A threonine in a loop of the target, the MGS-like domain of the carbamoyl phosphate synthase large chain from Leuconostoc citreum, offers both its hydroxyl and its backbone for hydrogen bonding. Beside it runs a helix with hydrophobic and charged side chains. All structures and outcomes here are predicted by computation, not measured in a laboratory.

Target: IKVPQYGNVLFTVADADKAEAINLAKRFNNLGFALFATSGTGAHFAEQNLPVDILDKIAESDNNSVAALRSQRLQVVINTTQADDRAESDGRLIRNAAIENAVPLFTALDTVSAFLDVLESRSFTVNEMK

Starting binder: SLVELSKAILEVGVEAGKELMRNIDNYSIKELEDIIHSYQNSINEVKRIKALPGSDKKILAKAIELRTNIKNMLIERVKRLKAMQ

Predicted structure:
């Protein structure tokens, strides 16, 4: 897995995961990542005053998550699903697009936390501490 | 590196397990079921990462074993709580 230093991260997570996703999103933002989200996740982020760009449903607009993945606009994708597998209609398309376009994909928030631990440990080196 | 990520995955699992056990009596059946689902997702993802070249296979095997043991314990707890209803 490449370790992107800065870029664009997409969050599209199940309702049960949205609270934890806020904390992870803040960590990405502190590292210099721009936050992107699908509408449900993005609304939750906006309620917590996180700056977020919302990507539209795939069927509704050219400004959607799959188009962003195909154009390499996104460096990390974070997608979780509900236990009953009805979380988001676009989730399967987003996962497939991330795999097809070799964009790092996380489907569990604890592995995202581990990834951020690694990135943050590297961020304490020379140039980030002006 | 994937070795650093492998170590962090195990460490996160250990700390999450400790926190879970400290709060085990405070979780409802629904909350426990959500946690079980999250553990299954995590197990599946750690297995995928373990398959990548450069991962630390021994560390990630331990990370999977820890998560699986905790998930099974949670499943048994849910069964006991449901039987008390």

That threonine is T107, and the binder meets it with E45 on helix 2. Binder helix 1 lays L5, A8, I9 and V12 along the target helix, against D110, T111, A114 and F115.

## Design 1

What follows from changing the binder's E to S at position 4 and V to G at position 12?

Prediction: The design scores below the start, which is kept. On helix 1, S4 rests against target V118, but G12 loses valine's packing on target D110 and A114, and the binder shifts. Glycine may also loosen the helix, though neither substitution is tested alone.

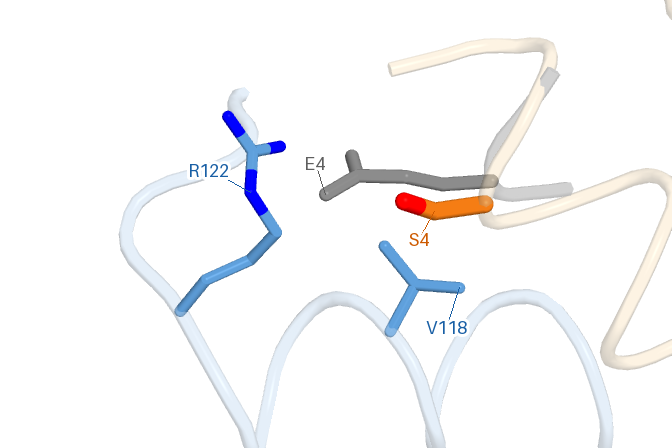
E to S at position 4 near target V118 and R122, with the old side chain gray, the new one orange and the target's residues blue. Here and below, any dashes link polar atoms that lie close in one sampled model; the discussion ignores those that don't recur across predictions.

## Design 2

How does the binder fare with E to F at position 4 and E to V at position 45?

Prediction: It scores far below the start, with no reliable placement on the target. E4 only grazes target V118, whereas E45 hydrogen-bonds to target T107. Valine's side chain cannot make those bonds, a likely cost.

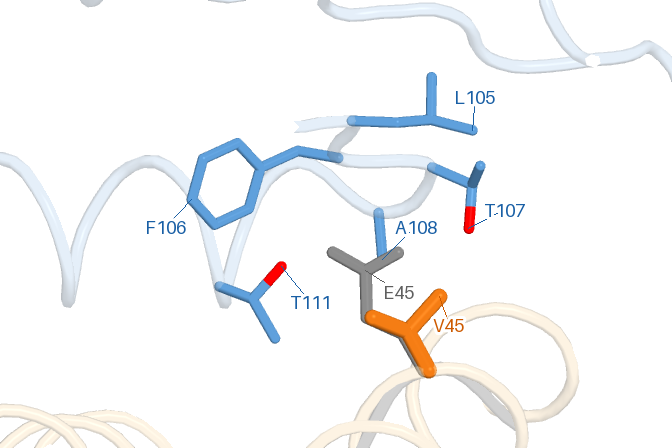
E to V at position 45, overlaid on the earlier pose, near target F106, T107 and T111.

## Design 3

What about S to M at position 1 with I to L at position 49?

Prediction: This pair scores above the start and is carried forward. At the binder's tip, S1 has no lasting contact, while M1 reaches the hydrophobic target residues V3, F115 and V118. On helix 2, L49 only brushes target T111, where isoleucine packs. Methionine's contacts may explain the gain, but the binder also shifts and the effects cannot be separated.

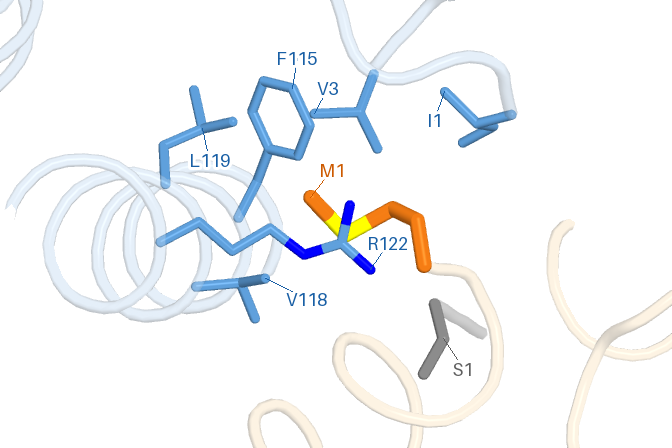
S to M at position 1 near target V3, F115 and V118.

## Design 4

What happens with E to F at both positions 4 and 45?

Prediction: The result scores far below the best design so far and has no dependable binding geometry. Phenylalanine can reproduce neither the salt bridge E4 now makes with target R122 nor the hydrogen bonds from E45 to target T107 and T111.

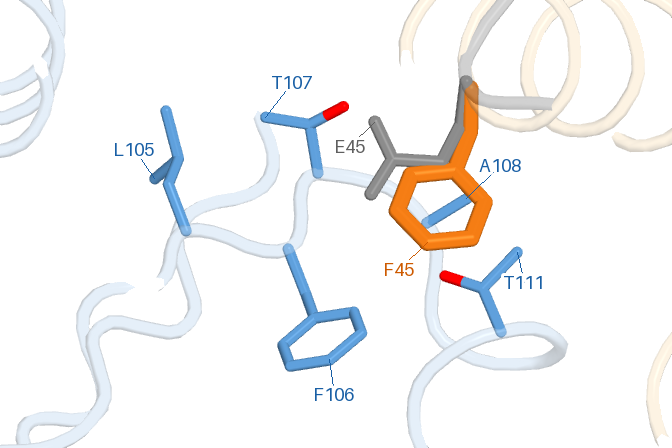
E to F at position 45, overlaid on the earlier pose, near target F106, T107 and T111.

## Design 5

What does A to R at position 16 do?

Prediction: Arginine scores above the best design so far and is kept. Alanine at this helix 1 position makes no steady contact. The long, positive R16 forms a salt bridge with target E20 and lies against target D110, which apparently outweighs a lost contact between binder L2 and target I1.

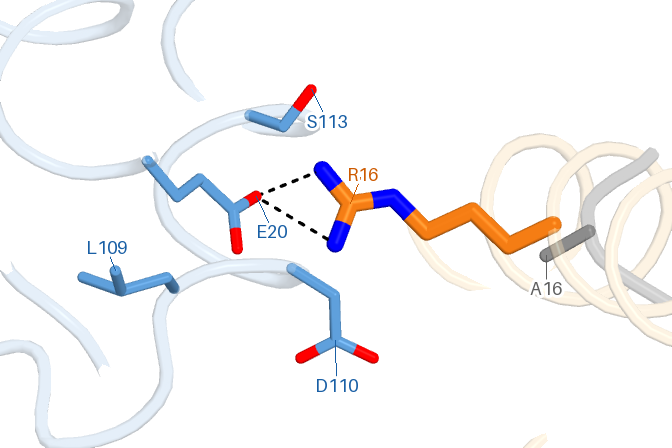
A to R at position 16 near target E20 and D110.

## Design 6

How do L to F at position 5 and E to P at position 45 compare?

Prediction: Together they score far below the best design so far, leaving the binder's placement uncertain. Phenylalanine may crowd target A114 and F115, where L5 fits. Proline removes the carboxylate that bonds to target T107 and may distort helix 2.

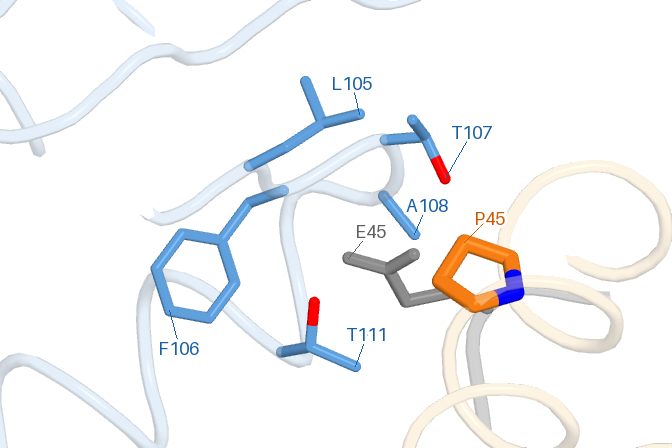
E to P at position 45, overlaid on the earlier pose, near target T107 and T111.

## Design 7

What comes of E to D at position 4?

Prediction: It scores about level with the best design so far and is not adopted. The shorter acid keeps both the packing against target V118 and the salt bridge with target R122, so either length seems to serve.

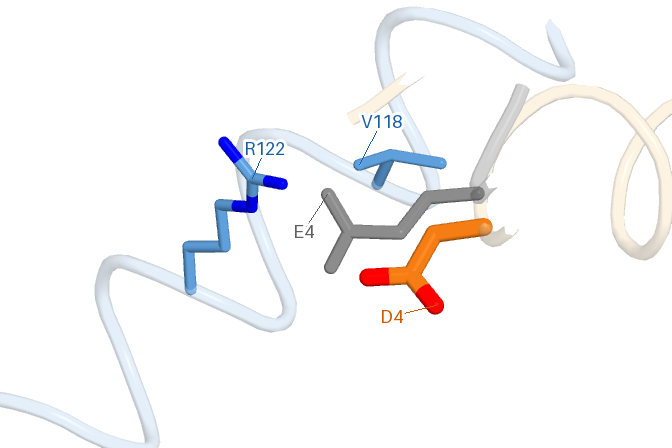
E to D at position 4 near target V118 and R122.

## Design 8

What if V to W at position 12 accompanies E to Y at position 45?

Prediction: This design scores far below the best design so far, and no trustworthy complex emerges. Tryptophan may be too bulky where V12 meets target D110 and A114. Tyrosine can hydrogen-bond, but its ring probably fits poorly where E45 meets the target loop.

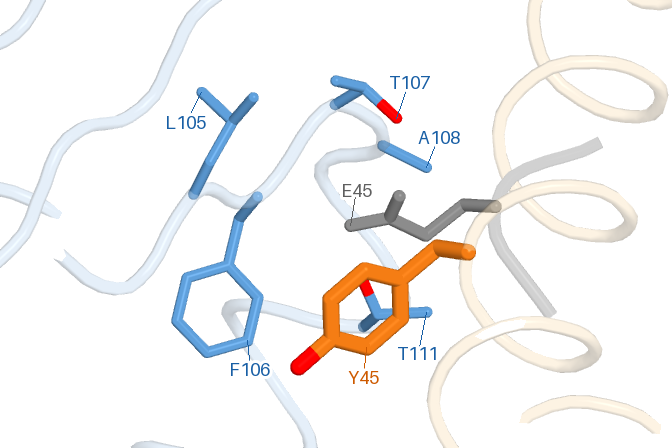
E to Y at position 45 near target F106, T107 and T111.

## Design 9

Where do E to P at position 4 and E to K at position 45 leave the binder?

Prediction: It scores far below the best design so far, without a convincing position on the target. Proline removes the acid paired with target R122 and may disturb helix 1. Lysine puts a positive hydrogen-bond donor where E45 accepts bonds from target T107 and T111.

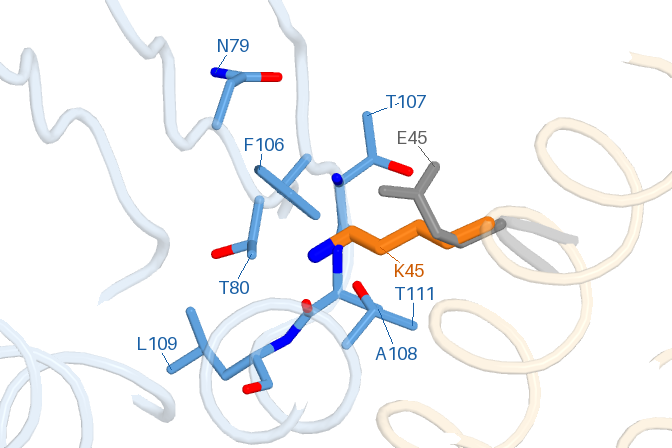
E to K at position 45, overlaid on the earlier pose, near target T107, A108 and T111.

## Design 10

What is the effect of E to R at position 4 with V to M at position 12?

Prediction: The pair scores below the best design so far. R4 trades the salt bridge with target R122 for a hydrogen bond to target S121. M12 meets target S113 instead of D110 and A114, and binder I9 also loses target A114. The charge reversal, the altered packing or both could be responsible.

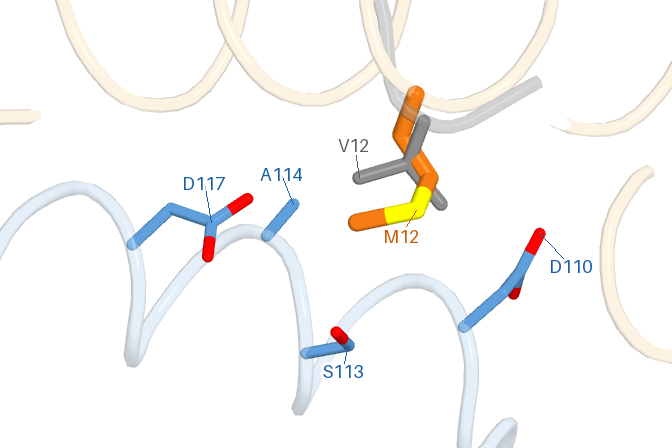
V to M at position 12 near target D110, S113 and A114.

## Design 11

How does A to R at position 8 fare?

Prediction: Arginine scores about the same as the best design so far, so alanine stays. From helix 1, R8 keeps target A114, reaches V118 and forms a salt bridge with D117. Losses elsewhere may offset this: binder I9 leaves target A114, binder V12 leaves target D110, and binder E45 loses its hydrogen bond to target T111.

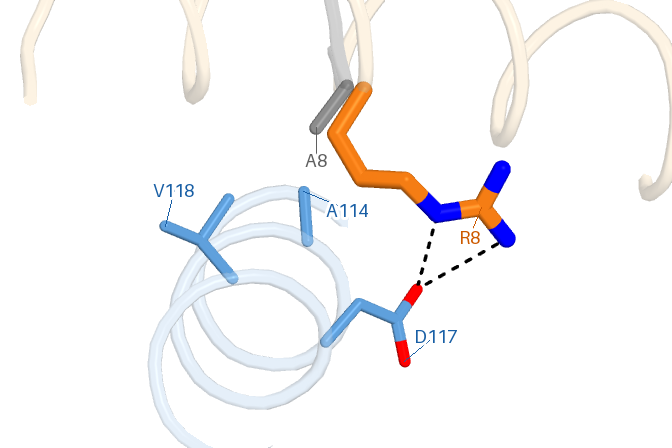
A to R at position 8 near target A114, D117 and V118.

## Design 12

What results from M to Q at position 1 and N to F at position 41?

Prediction: These substitutions score below the best design so far. M1 by now lies against target V118 and R122, and the more polar Q1 keeps only R122. On helix 2, F41 merely skims target T81, T107 and A108, as asparagine does. The lost hydrophobic contact is a plausible cause, though it is not isolated.

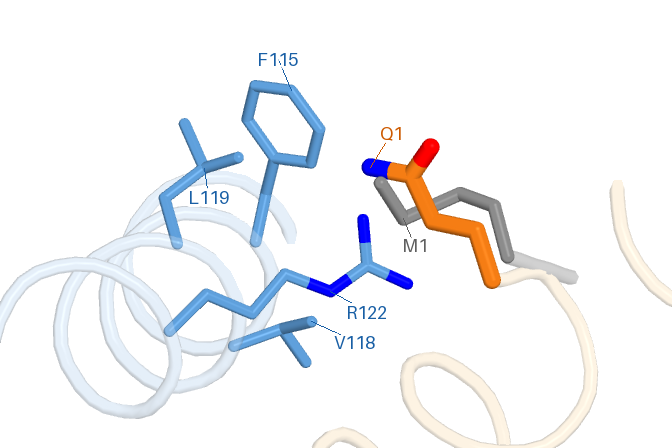
M to Q at position 1 near target V118 and R122.

## Design 13

What happens with E to R at position 11 and E to D at position 45?

Prediction: The design scores above the best design so far, and both substitutions are carried forward. On helix 1, R11 forms a salt bridge with target D117, where E11 has no stable partner. D45 keeps glutamate's hydrogen bonds and adds one to the backbone of target A108. Binder N41 gains a backbone hydrogen bond and packing with target T107, and binder L5 reaches target V118. The shorter acid may let the binder sit closer, but neither substitution can take the credit alone.

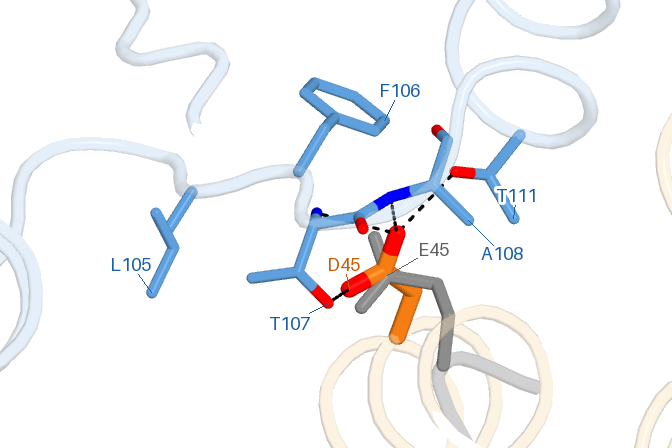
E to D at position 45 near target T107, A108 and T111.

## Design 14

What does A to I at position 8 bring?

Prediction: It scores on a par with the best design so far and is not kept. I8 extends alanine's contact with target A114 to D117 and V118. Binder E4 gains a hydrogen bond to target S121, and binder R16 switches its salt bridge from target E20 to D110. As with arginine here, extra contact gives no clear predicted benefit.

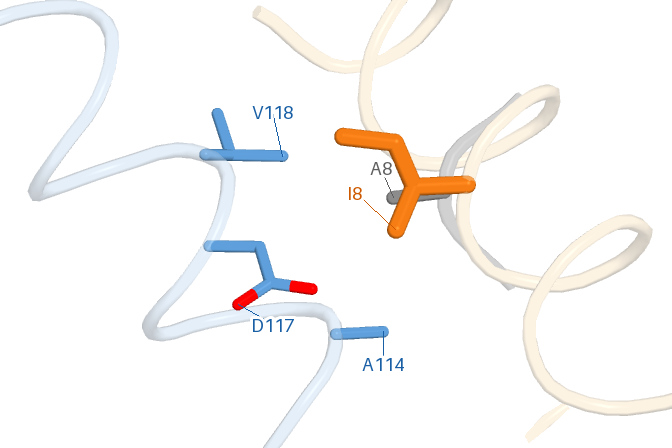
A to I at position 8 near target A114, D117 and V118.

## Design 15

How does the binder respond to H to Y at position 37?

Prediction: Tyrosine scores about even with the best design so far, and histidine stays. From helix 2, either ring hydrogen-bonds to target T81 and rests on Q82 and A83. Tyrosine loses the bond to the T81 backbone but packs against that residue, apparently a fair exchange.

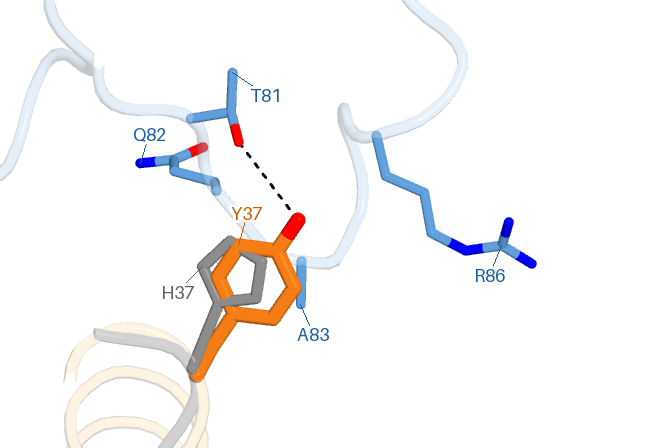
H to Y at position 37 near target T81, Q82 and A83.

## Design 16

What follows from D to R at position 34?

Prediction: The substitution scores about level with the best design so far and is not adopted. On helix 2, D34 only grazes target Q82 and A83, and R34 only grazes target A16. Charge probably matters little at this edge of the interface.

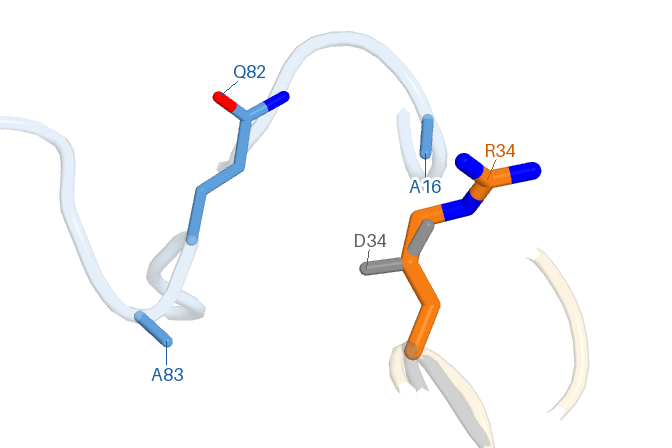
D to R at position 34 near target A16, Q82 and A83.

## What this target wants

The best overall is design 13, which scores far above the start. It carries S to M at position 1, E to R at position 11, A to R at position 16, E to D at position 45 and I to L at position 49.

Final binder: MLVELSKAILRVGVERGKELMRNIDNYSIKELEDIIHSYQNSINDVKRLKALPGSDKKILAKAIELRTNIKNMLIERVKRLKAMQ

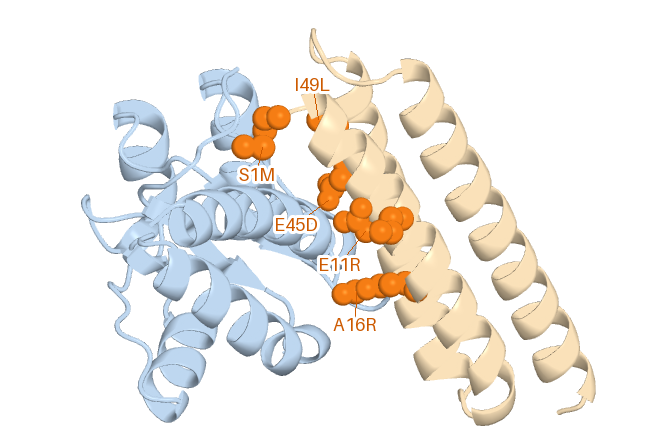
The final complex, with the target pale blue, the binder pale orange and the side chains that differ from the start as orange spheres.

The predictions favor an acid at binder position 45, hydrogen-bonded to target T107 and T111. Every design without one scores far below its parent, although each also carries a second substitution.

Along the target helix, they favor methionine at binder position 1 and keeping the hydrophobic L5, I9 and V12. Around that patch they favor complementary charges on the binder: an acid at position 4 for target R122, arginine at 16 for target E20, and possibly arginine at 11 for target D117. Binder S42 and R67 engage target D110, and binder K30 pairs with target D84, though these positions are never varied. Binder positions 8, 34 and 37 tolerate the alternatives tried.

The predictions argue against hydrophobic, aromatic, proline or basic residues at position 45 and, more tentatively, against glycine or bulky residues at 12, glutamine at 1 and losing the acid at 4.